The target is a HEAT repeat domain-containing protein from Pseudomonas, and the binder is a nanobody of 120 residues.

Target sequence: MNIQNKLSLTELESLLKSDNEQELIEALMYAVFNIDESRWIQAKCHELIYSDKSLNIKGLAITCLGHVARIHGAIDKNITIPLLIKLSKDQDLSGRASDALDDIEQFVKNKDIIR

Starting nanobody sequence: EVQLLESGGGEVQPGGSLRLSCAASGFTFADDDMSWYRQAPGKQREWVSVINDGGSTGYAESVKGRFTISRDNAKNTLYLQMSSLRAEDTAVYYCAKYSLSTESTRVSYWGQGTLVTVKP

The predicted pose of the binder on its target:
Amino acid sequence: MNIQNKLSLTELESLLKSDNEQELIEALMYAVFNIDESRWIQAKCHELIYSDKSLNIKGLAITCLGHVARIHGAIDKNITIPLLIKLSKDQDLSGRASDALDDIEQFVKNKDIIR
Amino acid sequence: EVQLLESGGGEVQPGGSLRLSCAASGFTFADDDMSWYRQAPGKQREWVSVINDGGSTGYAESVKGRFTISRDNAKNTLYLQMSSLRAEDTAVYYCAKYSLSTESTRVSYWGQGTLVTVKP
């Protein structure tokens, strides 16, 4: 899919469920940088991390949680942070999870942690 | 050994409610994130909801506001309260144990599933 046109939330929700991995990757990257709904973006990342998707997709979702912290300055303390802490112990995903946690520490003040 | 036994599925009219249960044994239930998944005929299995060891919950957008996940650690039981059911909620629902102590962040154990059918 060519991500040069604006996409609606409805179109993005469909693309994020795609069986085509490249299409899903492009949709998630588009959403993170173009959609101004940090809670919605985090929920989509949670869906992907908890899914049966590949490590590639899960790793991207983890990186995107770090991008949410950088772009929006706010993160969910009840699901996102504990999930990243657990993922920082995962043999395959720990580097991405640690990077996302560093982003949270650097860009999110305690008062901006959301539920 | 880890066992997850789902129950509570059945046939229901649109707009109706059901409560699913998952009896867990063979592990320290309170220490793990627990999830519900579902698989409609001909589709990939999809994540529905999670409740972490601290009791915080997450939901797929398609079910948010209609489904409520909960756990009773004293009974080693996971629940999914479903309301305002729609035809697209028809699926086999699976209880899942999510273990981060494995080599990957994959679901470590699945239940056998319970069928929910929403009839027109």

The site spans target helices carrying E47, Y50, K58, K86 and L87, along with loops carrying N78, I79, D90 and D92. The nanobody meets it with its framework and its three binding loops, CDR1, CDR2 and CDR3. Residues are numbered sequentially along each chain, without an antibody numbering scheme. All structures and binding effects described here come from computational prediction, not from laboratory measurement. Each variant is made from the running best, initially the starting nanobody, and is compared with it.

If T57F were made in the binder, would it be worth keeping? No, predicted binding declines. This CDR2 position only grazes target I79, whether it holds threonine or phenylalanine, so the aromatic ring finds little to pack against. Elsewhere, binder E61 loses its backbone hydrogen bond to target E47, and binder T105 loses its packing against target L87 and its backbone hydrogen bond to target D90.

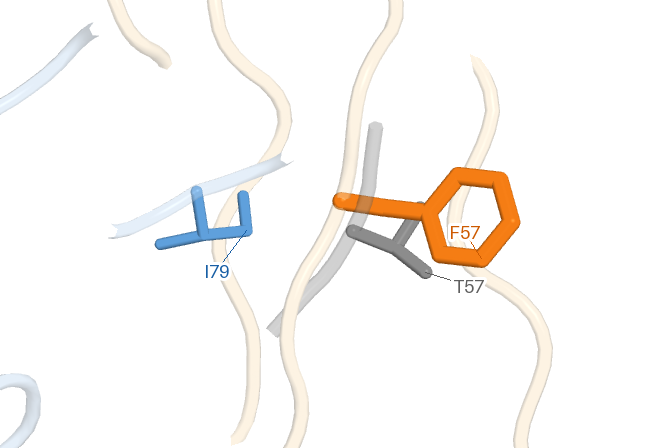
T57F is shown with the old side chain in gray, the new one in orange and target I79 in blue. The close-ups each come from a single predicted structure, whose polar contacts are dashed; the description keeps to bonds found in a majority of the models.

What would you expect from S104N? Expect roughly unchanged binding. The CDR3 serine lies at the fringe of target D90 and D92, and asparagine, also polar, just brushes D90. Binder D33 gains packing against target Y50 while binder W47 loses it, and the backbone bond from binder E61 disappears. The running best keeps serine.

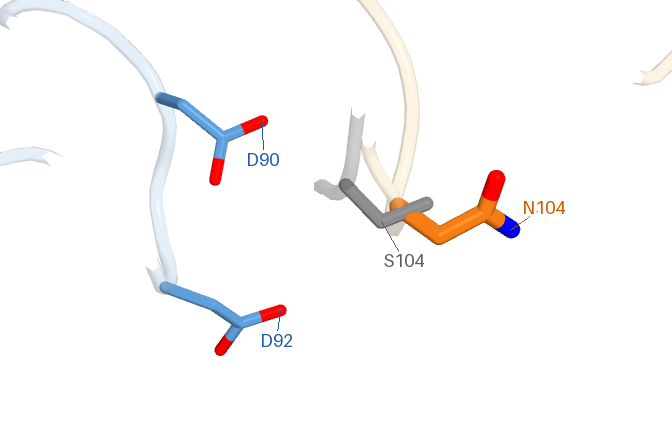
S104N is shown with target D90 and D92.

Can you tell me how binding shifts, if at all, with R106K? It hardly shifts in the prediction, and arginine stays. Either positive side chain in CDR3 makes only glancing contact with target K58. Binder E61 and T105 lose the same contacts as with T57F, which suggests that those losses alone do not account for that earlier decline.

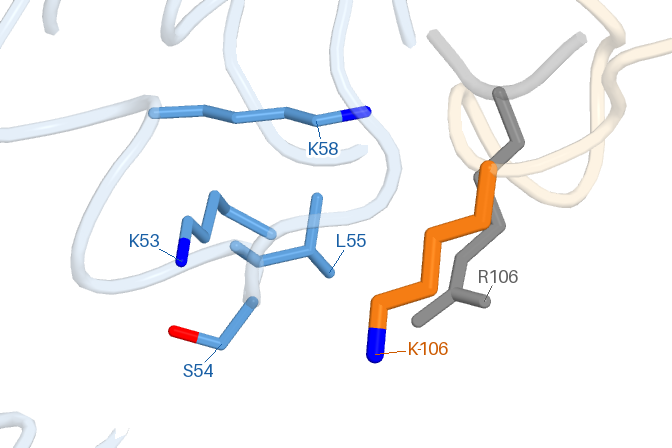
R106K is shown with target K53, S54, L55 and K58.

Say we engineer T57I into the binder: gain, loss, or no real change? A predicted loss, so threonine remains. Isoleucine skims target I79 just as threonine does, and the same E61 and T105 contacts drop out of the binder's interface. Since phenylalanine also fares worse, this position may prefer a small polar residue, though the contacts do not show why.

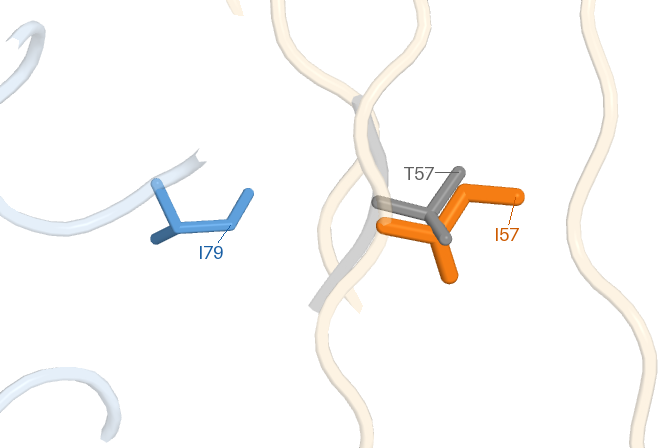
T57I is shown with target I79.

Does L100I strengthen or weaken the complex? It does neither to any real degree in the model. Leucine and isoleucine at this CDR3 position both rest against target K86, whose long hydrocarbon stem can plausibly accommodate either shape. Binder E61 again loses its backbone bond without evident cost, and leucine is retained.

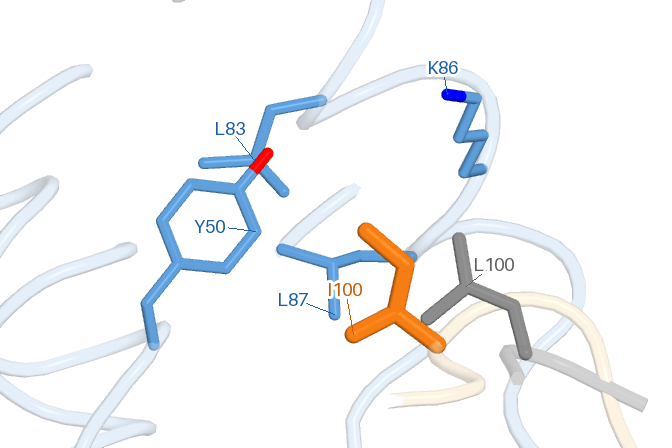
L100I is shown with target Y50, L83, K86 and L87.

If D33E were adopted, would it be worth keeping? Not especially; computed binding barely changes, and aspartate stays. In CDR1, D33 forms a hydrogen bond with target Y50 and a salt bridge with target K86. Glutamate preserves these and also packs against Y50, amid some reshuffling of contacts elsewhere. The position seems to tolerate extra length when the negative charge is kept.

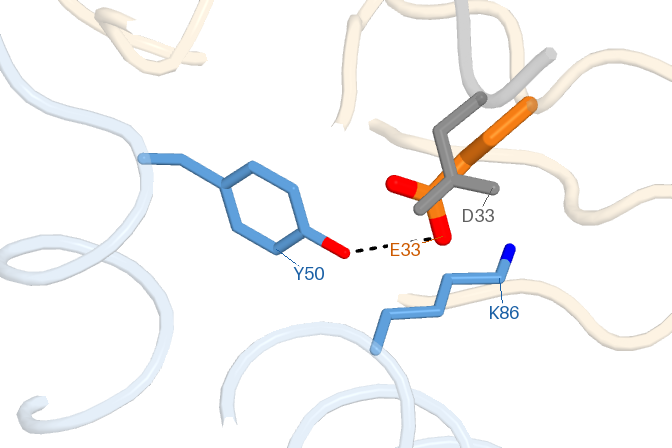
D33E is shown with target Y50 and K86.

What would you expect if S56M were applied? Expect much weaker binding. Serine in CDR2 donates a hydrogen bond to the backbone of target N78 and nestles against N78 and I79. With methionine, the model cannot place the nanobody reliably, so there are no new contacts to interpret. The long side chain may not fit so close to the target loop, and the variant is set aside.

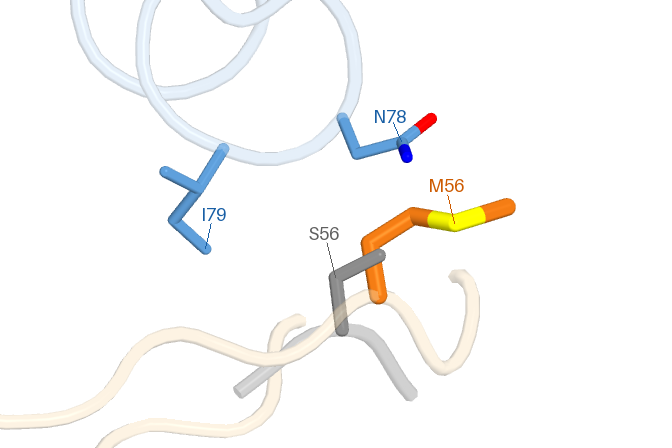
S56M is shown with target N78 and I79.

How does binding shift, if at all, with S56G? It shifts upward in the prediction, and this variant becomes the running best. Glycine gives up serine's hydrogen bond and packing, leaving only light contact with target N78 and I79, so the contacts do not explain the gain. Having no side chain may relieve crowding, or let CDR2 adopt a backbone shape that is awkward for other residues.

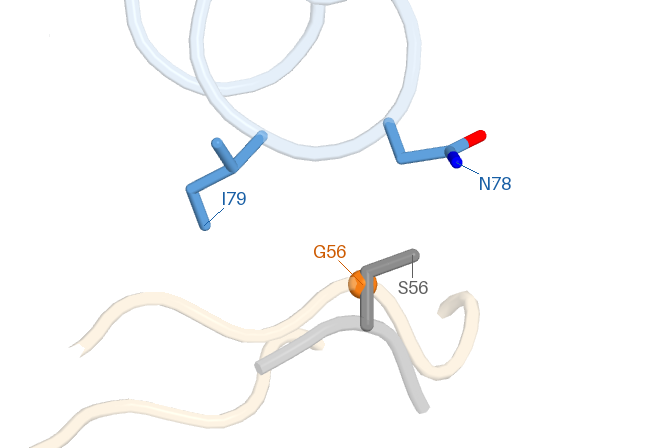
S56G is shown with target N78 and I79.

Say we put E103S into the binder: gain, loss, or no real change? A computed gain, and it joins S56G in the running best. The CDR3 glutamate grazes target Q91 and D92, whereas serine grazes D90. Removing a negative charge beside this acidic loop may ease repulsion. The improvement comes even though binder Q44 loses its hydrogen bond to target D19.

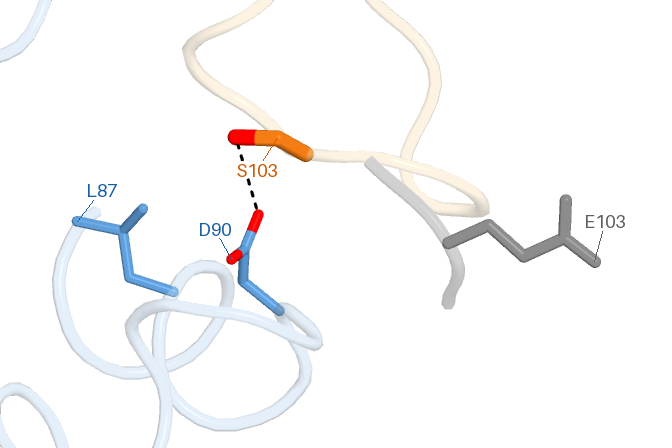
E103S is shown with target L87 and D90, with the earlier binder overlaid on the variant's pose.

Does G56V strengthen or weaken the complex? It is predicted to weaken it greatly, and glycine stays. Where glycine sits lightly against target N78 and I79, valine leaves the nanobody without a dependable binding arrangement. With glycine ahead of serine, and methionine and valine both faring badly, a shortage of room is a reasonable inference.

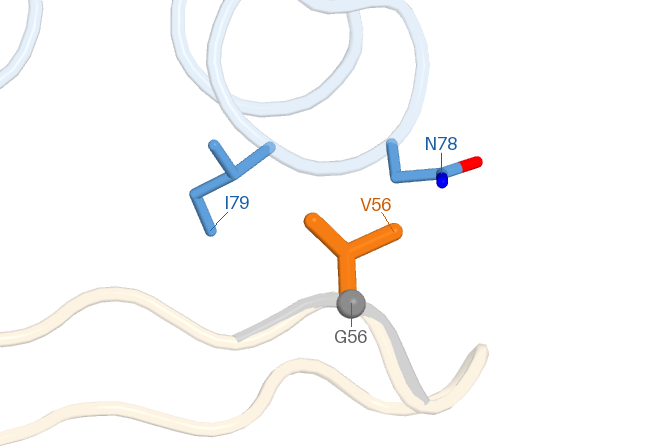
G56V is shown with target N78 and I79, with the variant overlaid on the earlier design's pose.

If G58W were adopted, would it be worth keeping? No, modelled binding declines sharply. This CDR2 glycine makes only faint contact with target I79, and the tryptophan variant yields no trustworthy complex. The large ring system probably crowds the interface or distorts the nanobody. Faint contact need not mean that there is space to fill.

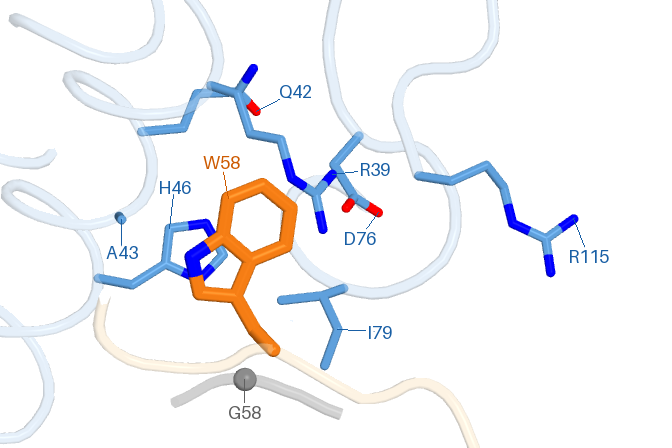
G58W is shown with target residues including A43, H46, D76 and I79.

What would you expect from D33T? Expect far weaker binding, so the running best is unchanged. There, binder D33 lies against target K86 and forms a salt bridge with it, but with threonine the model finds no convincing placement. Threonine is polar yet uncharged, and the contrast with glutamate suggests that the negative charge is what matters.

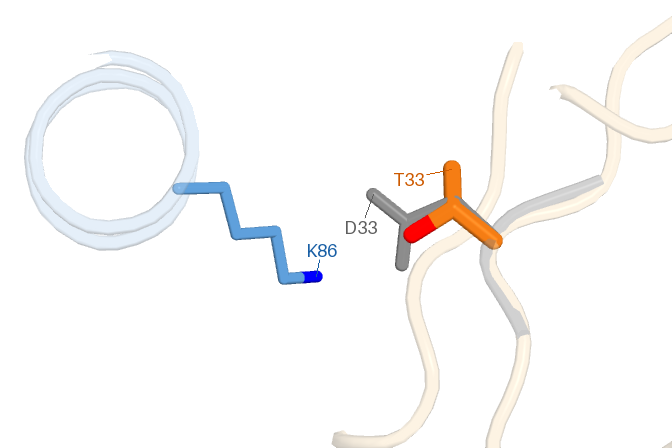
D33T is shown with target K86, with the variant overlaid on the earlier design's pose.

Can you tell me how binding shifts, if at all, with S103R? The prediction shifts downward, and serine is kept. Serine brushes target D90, while arginine brushes D90 and Q91 without forming a salt bridge. A positive charge might seem suited to this acidic loop, but serine outranks both arginine and glutamate. Small size may therefore matter here as much as charge.

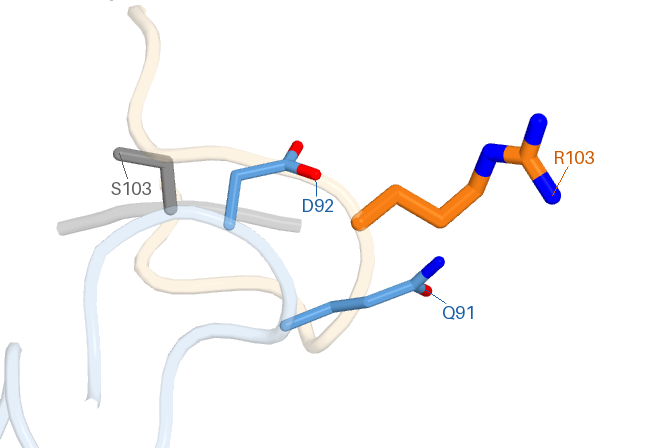
S103R is shown with target Q91 and D92, with the earlier binder overlaid on the variant's pose.

Say we engineer V50A into the binder: gain, loss, or no real change? A large predicted loss, so valine remains. Binder V50, in CDR2, packs against target Y50 and I79, whereas alanine reaches only the tyrosine. Trimming away valine's methyl groups probably leaves this hydrophobic patch underfilled.

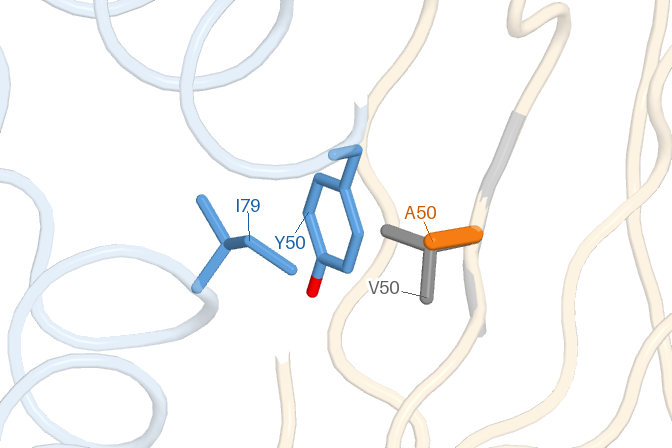
Binder substitution V50A is shown with target Y50 and I79.

Does D33I strengthen or weaken the complex? It weakens it severely in the model and is not carried forward. Isoleucine cannot reproduce aspartate's salt bridge to target K86, and no reliable complex emerges. A hydrophobic replacement thus fails as the neutral polar one does, reinforcing the inference that this position needs an acid.

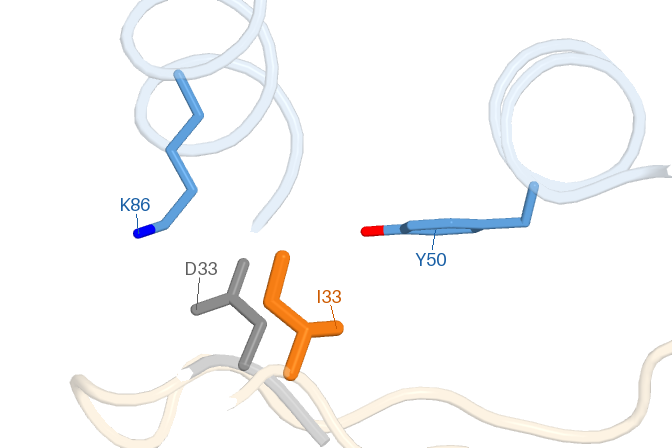
D33I is shown with target Y50 and K86.

If V50L were made in the binder, would it be worth keeping? No, predicted binding declines, though less than with alanine. Leucine maintains valine's packing against target Y50 but loses that against I79, despite being larger. Since both a smaller and a larger hydrophobic residue fall short, valine's compact, branched shape seems to be the better fit.

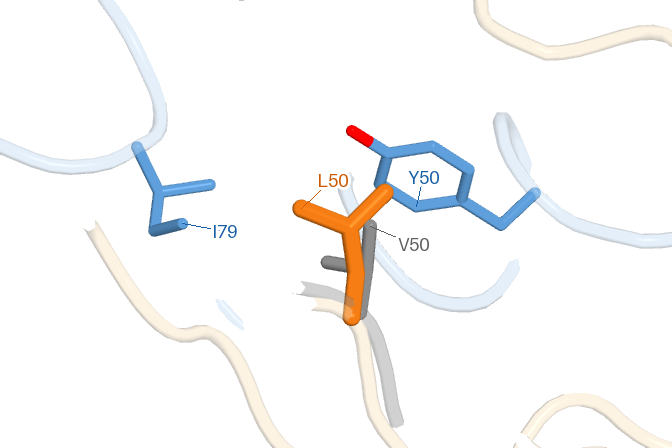
Binder substitution V50L is shown with target Y50 and I79.

What would you expect if T105L were applied? Expect stronger binding, which makes this variant the running best. The CDR3 threonine packs against target I49, Y50 and L87. Leucine keeps Y50 and L87, and its larger, wholly nonpolar side chain plausibly suits them better. Meanwhile, binder D33 gains a hydrogen bond and packing with target Y50, binder E61 trades target W40 for E13, and binder W47 and A60 lose packing against target H46 and E47 respectively. Some of the benefit may come from this wider adjustment.

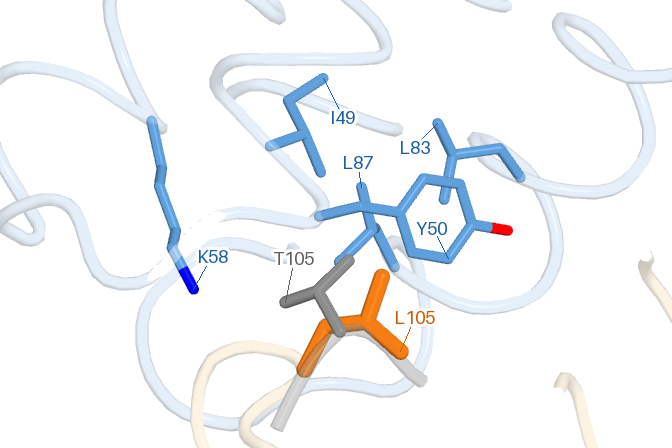
T105L is shown with target I49, Y50, K58, L83 and L87.

The best design overall carries S56G, E103S and T105L. It is predicted to bind far better than the starting nanobody, and its interface is modelled with confidence.

Final nanobody sequence: EVQLLESGGGEVQPGGSLRLSCAASGFTFADDDMSWYRQAPGKQREWVSVINDGGGTGYAESVKGRFTISRDNAKNTLYLQMSSLRAEDTAVYYCAKYSLSTSSLRVSYWGQGTLVTVKP

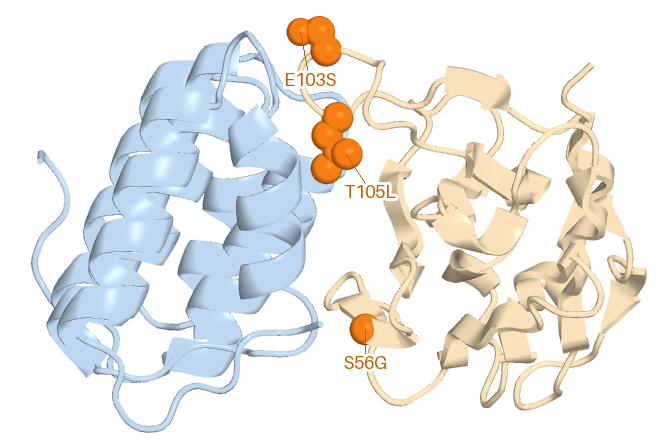
The whole final complex is shown with the target in pale blue, the binder in pale orange and the side chains that differ from the start as orange spheres.

What, then, does this target want from a binder? The predictions favor an interface built around target Y50 and K86. In the final design, binder D33, W47, V50, Y98 and L105 pack around the tyrosine, while binder Y37 and Y98 form hydrogen bonds to its backbone. Binder D33 and D53 form salt bridges with the lysine. Around this core, binder N52 bonds to the backbone of target N78, binder S103 now bonds to target D92, and the backbone of binder S104 bonds to target K58 and D90. Binder E61 lies near the like charge of target E13, a possible drawback that no variant tests.

Among the binder residues tried, the predictions favor an acid at 33, valine at 50, leucine at 105, glycine at 56 and 58, threonine at 57 and a small, neutral serine at 103. Conservative substitutions at 100, 104 and 106 make little predicted difference. The changes they argue against are removing the charge at 33, resizing the valine at 50, placing a long charged side chain at 103, and adding bulk from 56 to 58, where CDR2 runs beside target N78 and I79.